Biochemist: The target is a VapC family toxin from a type II toxin-antitoxin system of Cyanophyceae.

Target sequence: MSDKVFIDTLFLVALINKQDRYHQKALELADRTENCTYFCTNIILFEVGNALSKNYREQAIQLIHCLLGSDRVEMVNLTPELFDRAVNFYRQHQDKEWGLVDCLSFVVMRQYQIDRALTFDKHFTQAGFQAWMR

Starting minibinder sequence: MRRRSFRRRYERAQEDIEEEIEEAEREGASEEEIRFLEAMLDNPGLLMLFLLLRGIEMSREEFRRFIRRIAR

Predicted starting complex, target first:
Amino acid sequence: MSDKVFIDTLFLVALINKQDRYHQKALELADRTENCTYFCTNIILFEVGNALSKNYREQAIQLIHCLLGSDRVEMVNLTPELFDRAVNFYRQHQDKEWGLVDCLSFVVMRQYQIDRALTFDKHFTQAGFQAWMR
Amino acid sequence: MRRRSFRRRYERAQEDIEEEIEEAEREGASEEEIRFLEAMLDNPGLLMLFLLLRGIEMSREEFRRFIRRIAR
């Protein structure tokens, strides 16, 4: 089994925003001692920065630098090729309510054979991935 | 065990960061390094993210390199 874990926007926002309904759950979910390689996309960083901009702007900067500076994080940067694959995946699942950023995440997860995600987004389990909730 | 272990690990991590701030000040660390360490005390989520990304072990020298890298 791979020790790869994808990190999603909702988890990161819940960690920082003390008023988030999932704040305490996010703290507990982050309480792990496993040696994992964590994956994230730079588009998720944009979403996190936007979501935290009103009341947690400095904390968002600190979170972004923490992720970019860690040797344990593989930051997958958007390329035109990856963007096209995400859009095609999005087009192929018209019966789902999956946003384009979710589709990008799913394409990345499949490319790197990542089956687990730190997330509160039900779309990850709908897409066949394991939400790391325990 | 899970909730009790979390609280104790969290509190110990806070104490470790407080000690690291004192050591960093003694050793002349940059204001940015100190500010980041203090931010971890002020935001539980930032501290927990740091611990998650640190994993099980990080030497003191690895810790300082990490802080210097992200404090820029």

How does this design sit?

Structural biologist: All structures and binding effects here are computed, not measured. The binder's third helix lays M48, L49, L52 and L53 across a largely hydrophobic target surface that includes L15, L27, A30, Y38, C66 and L67. Its other three helices flank that patch, with binder R9 and R69 forming salt bridges to target D31 and D71, respectively.

Biochemist: What does R54E do?

Structural biologist: It is computed to be unfavorable. Binder R54, in the third helix, only grazes target R72, and the mutant has no reliable placement. Reversing the charge near target D71 may matter, but the contacts don't establish that.

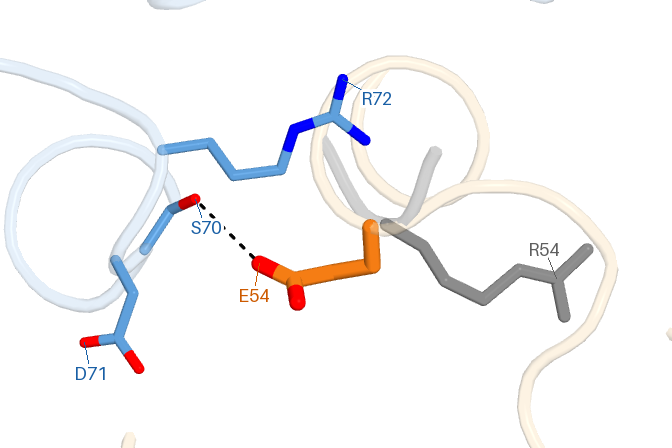
Binder R54E beside target S70, D71 and R72, with the old side chain gray, the new one orange and target residues blue. Dashes in these pictures mark polar contacts in a single prediction; the description keeps to bonds found in a majority of the models.

Biochemist: And F36Q+D42Q+R69Q?

Structural biologist: That is predicted to be severely damaging, and the binding mode becomes uncertain. In the parent sequence, F36 rests on target Q62, D42 makes a backbone hydrogen bond with target K18, and R69 engages target G69 and D71. Glutamine cannot keep that salt bridge, but no single mutation can be blamed.

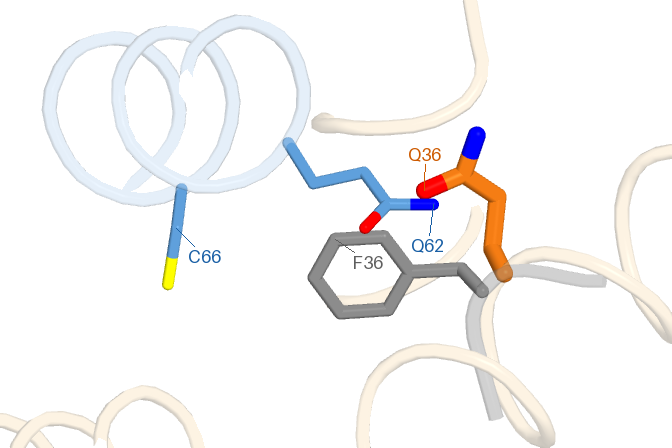
Binder F36Q near target Q62 and C66, with the mutant laid onto the earlier pose.

Biochemist: How about R35Q+L53F+F66P?

Structural biologist: This mutant is expected to reduce affinity sharply, with no dependable pose. Binder R35 hardly reaches target Q62, whereas L53 nestles among target Y38, C66, L67, S70 and V73, and F66 covers target G69 and S70. A ring could crowd the L53 site and proline could disrupt the fourth helix, though their effects aren't separable.

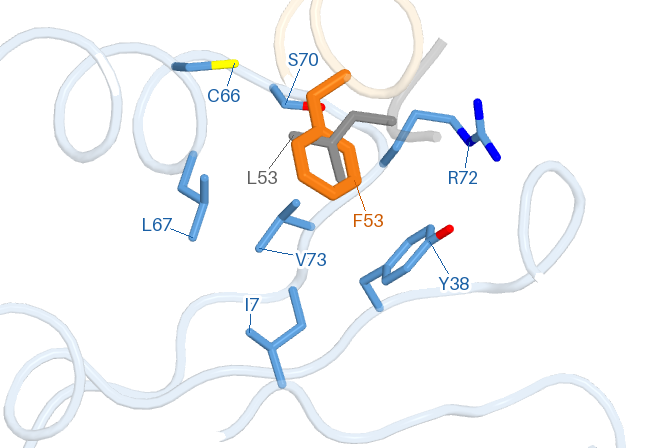
Binder L53F among target Y38, C66, L67, S70 and V73.

Biochemist: What happens with F36L?

Structural biologist: It is computed to be favorable and becomes the parent sequence. Leucine in the second helix leans on target Q62 as phenylalanine did, while binder R69 loses its packing against target G69. A smaller hydrophobic group apparently suffices, though the contacts don't account for the gain.

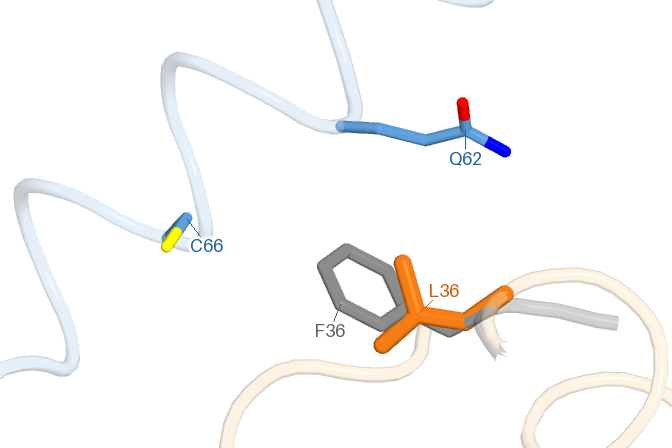
Binder F36L near target Q62 and C66.

Biochemist: What about R54Y?

Structural biologist: The mutation is predicted to be damaging. Where arginine had little side-chain contact, tyrosine lies against target C66, G69 and S70 and hydrogen-bonds to their backbones. However, binder L53 trades its backbone hydrogen bond with target R72 for one with S70, and binder F66 leaves S70. The new contacts may come at their neighbors' expense.

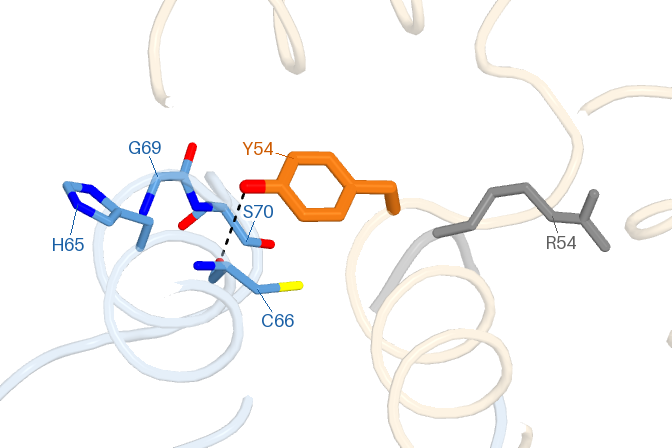
Binder R54Y beside target H65, C66, G69 and S70.

Biochemist: How does M48L fare?

Structural biologist: It is computed to be strongly unfavorable. Binder M48 stretches over target L27, A30 and D31, while the leucine mutant cannot be placed with confidence. This spot may need a long, flexible, unbranched side chain.

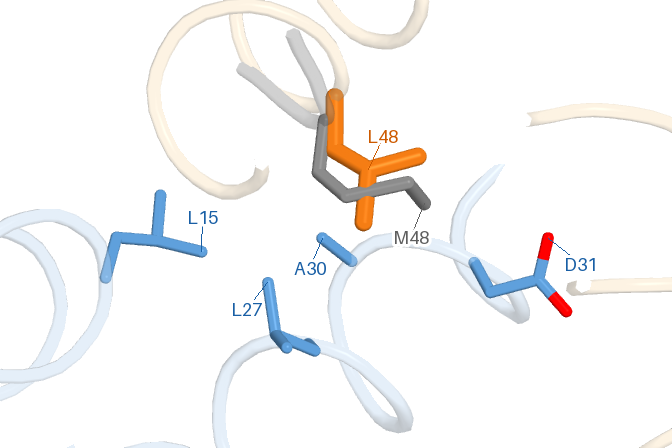
Binder M48L near target L15, L27, A30 and D31.

Biochemist: And F6H+P44S+L52F?

Structural biologist: A large loss of affinity is expected, and no trustworthy pose emerges. In the parent sequence, F6 and P44 both touch target L27, and L52 fits against target F11, A30 and Y38. More polar residues around L27 or extra bulk beside A30 could each be responsible.

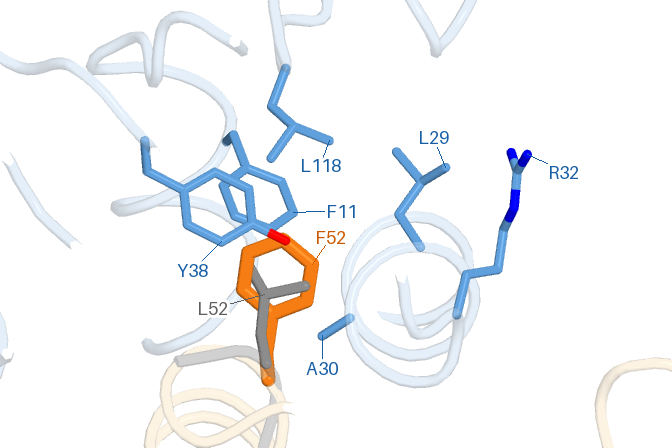
Binder L52F near target F11, A30 and Y38.

Biochemist: What does I70L do?

Structural biologist: It is predicted to be highly damaging. Binder I70, in the fourth helix, meets target H65, C66 and G69, but with leucine the docking is unresolved. The two residues are isomers, so shape is the likely issue.

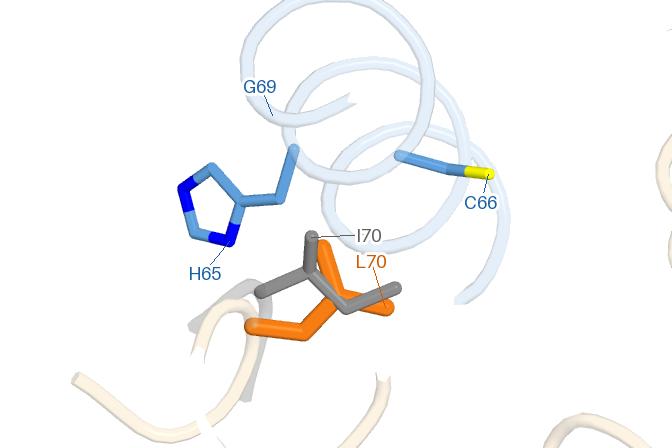
Binder I70L near target H65, C66 and G69, with the mutant laid onto the earlier pose.

Biochemist: And I70V?

Structural biologist: That is expected to enhance affinity, so it joins F36L in the parent sequence. Valine keeps target H65 and C66 but gives up G69. Binder F50 now reaches target C66, while binder L52 loses target F11 and binder R72 loses target H65. Valine and isoleucine both branch at the beta carbon, unlike leucine, which suggests that a compact shape fits here.

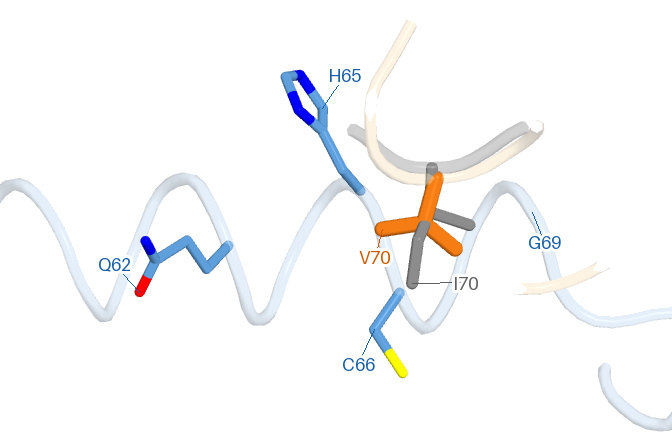
Binder I70V near target Q62, H65, C66 and G69.

Biochemist: What comes of A39L?

Structural biologist: It is computed to be very unfavorable. Binder A39, in the second helix, just brushes target Q62, whereas leucine reaches target E58. Binder L46 gains target I16, but binder F6 and M48 both lose target D31, and F6 also loses E28. The added bulk may tilt the binder away from that edge.

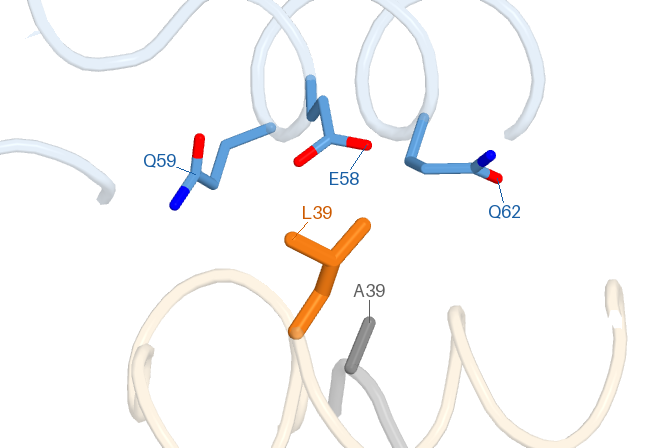
Binder A39L near target E58, Q59 and Q62.

Biochemist: How about I56F?

Structural biologist: This one is expected to reduce affinity. Binder I56, in a loop, sits against target T33 and N35 and makes a backbone hydrogen bond with N35. Phenylalanine only skims target N35 and R72. Although binder L52 picks up target F11 and T33, binder L53 and R54 lose their backbone hydrogen bonds to target R72. The ring seems to fit this turn poorly.

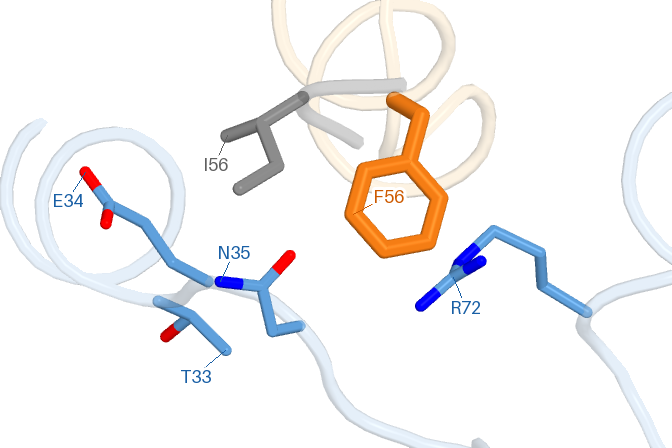
Binder I56F near target T33, E34, N35 and R72.

Biochemist: What about M48K+E57D+R72Q?

Structural biologist: The combination is predicted to be advantageous, and all three enter the parent sequence. Binder K48 loses methionine's contact with target A30 but keeps L27 and D31, adding a salt bridge to D31. Lysine is unbranched like methionine, with a charged tip suited to aspartate. Binder D57 hydrogen-bonds to target N35, which E57 scarcely reached. Binder position 72 has no steady contact before or after. None of the three can be credited alone.

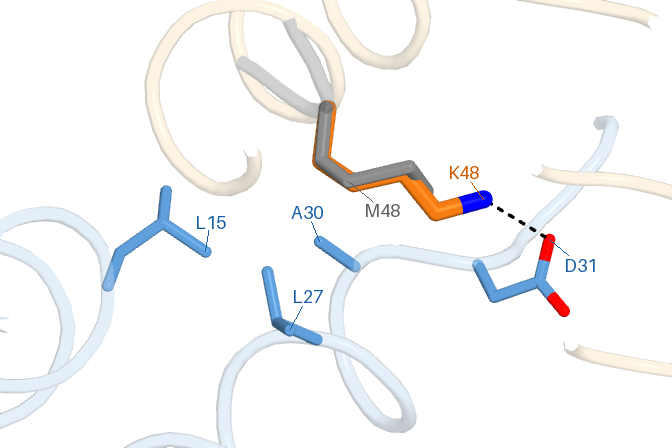
Binder M48K near target L15, L27, A30 and D31.

Biochemist: What does I56F do in this parent sequence?

Structural biologist: Here it is predicted to be severely damaging. Isoleucine's hold on target T33 and N35 disappears, and phenylalanine finds no steady partner. Binder L53 switches its backbone hydrogen bond from target R72 to S70, binder N43 stops packing against target Q59, and binder P44 leaves target L27. A poor fit in the loop may spread along the third helix.

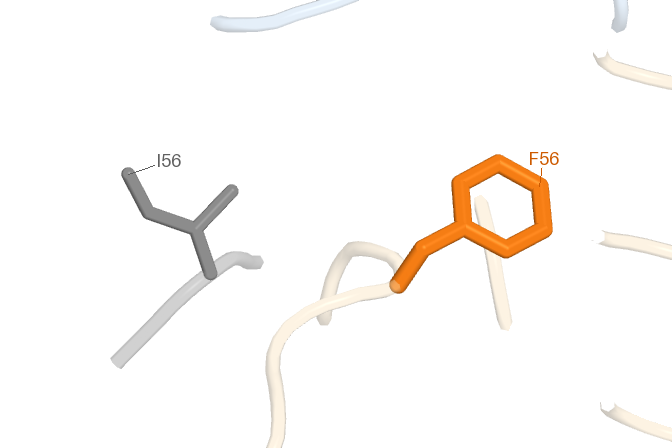
Binder I56F, with the old binder laid onto the new pose and no target residue close enough to draw.

Biochemist: And R54Y in this background?

Structural biologist: It is expected to reduce affinity greatly. Arginine's backbone hydrogen bond to target R72 gives way to tyrosine contacts with target C66, G69 and S70, and the pose shifts. Binder L46 and L49 gain contacts, but binder F6 and P44 leave target L27, and the salt bridge from binder R9 to target D31 breaks. Accommodating the ring seems to cost the opposite edge.

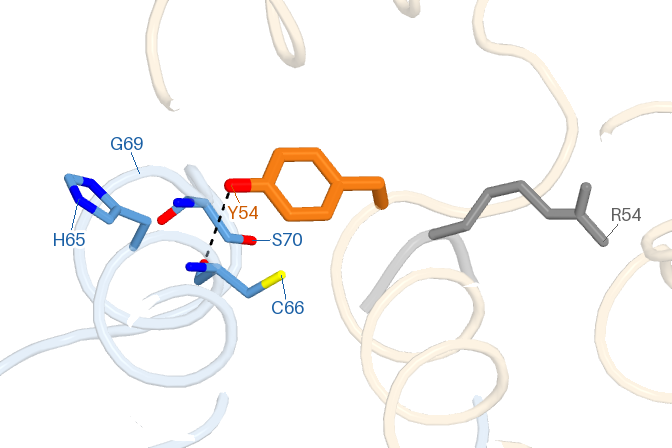
Binder R54Y next to target H65, C66, G69 and S70.

Biochemist: How does A39L fare here?

Structural biologist: It is again computed to be strongly unfavorable. Leucine reaches target E58 in place of alanine's faint touch on Q62, and binder R35 gains a salt bridge to E58. Yet binder P44, L52 and L53 lose their links to target L27, A30 and R72, respectively. Peripheral gains apparently don't repay a loosened central helix.

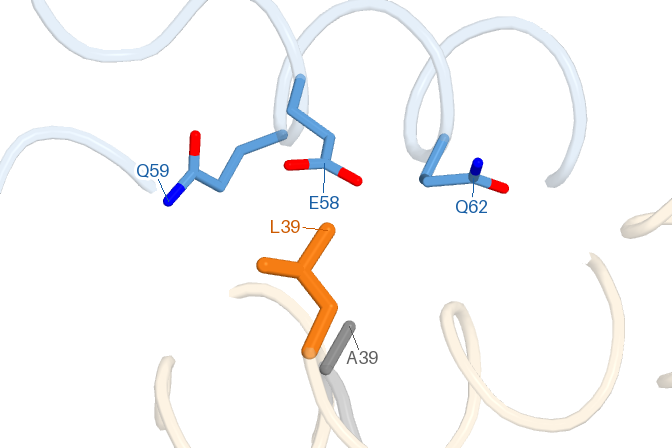
Binder A39L beside target E58, Q59 and Q62.

Biochemist: What about F66E?

Structural biologist: It is predicted to be damaging. Binder F66 covers target G69 and S70, while glutamate makes no lasting contact. Binder L46, K48 and L49 gain interactions, but binder F6 and P44 lose target L27, and binder R9 loses its salt bridge. The exposed surface at a glycine probably suits a flat ring better than a charge.

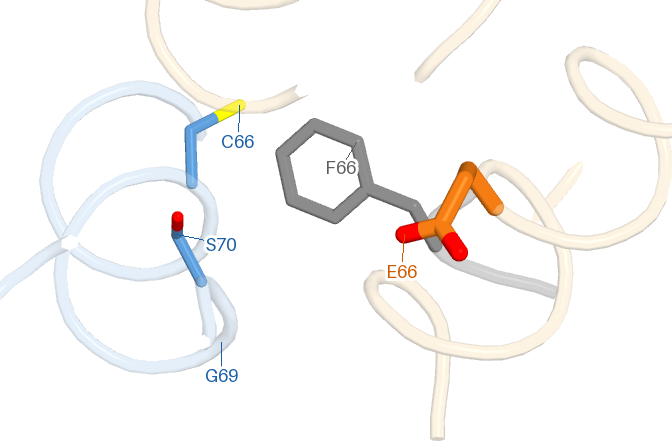
Binder F66E near target C66, G69 and S70.

Biochemist: Which design is best overall?

Structural biologist: The one carrying F36L+M48K+E57D+I70V+R72Q. It is computed to be far more favorable than the start, with a confidently modelled interface.

Final sequence: MRRRSFRRRYERAQEDIEEEIEEAEREGASEEEIRLLEAMLDNPGLLKLFLLLRGIDMSREEFRRFIRRVAQ

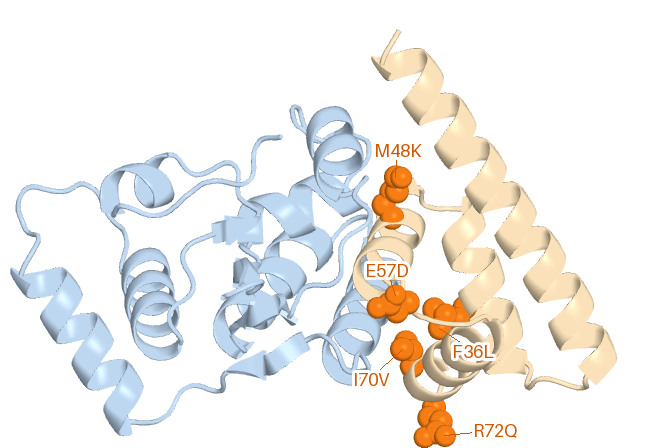
The final complex, with the target pale blue, the binder pale orange and side chains that differ from the start as orange spheres.

Biochemist: So what does this target want from a binder?

Structural biologist: The predictions favor a hydrophobic central helix, with binder L46, L49, F50, L52 and L53 covering the target surface around L15, I16, A30, Y38, L63, C66 and L67. At one edge, binder F6 and P44 cover target L27, while R9 and a long, unbranched K48 pair with target D31. At the other, they favor aromatic F66 and compact, beta-branched V70 against the target stretch from H65 to S70, with binder R69 meeting target D71. Binder L36 suits target Q62, and binder I56 and D57 hold target N35.

In the binder, they favor keeping position 39 small and position 54 as arginine, and avoiding leucine at 48 or 70, phenylalanine at 56 and glutamate at 66. Bulky additions that make new contacts while displacing existing ones are predicted to be a poor trade.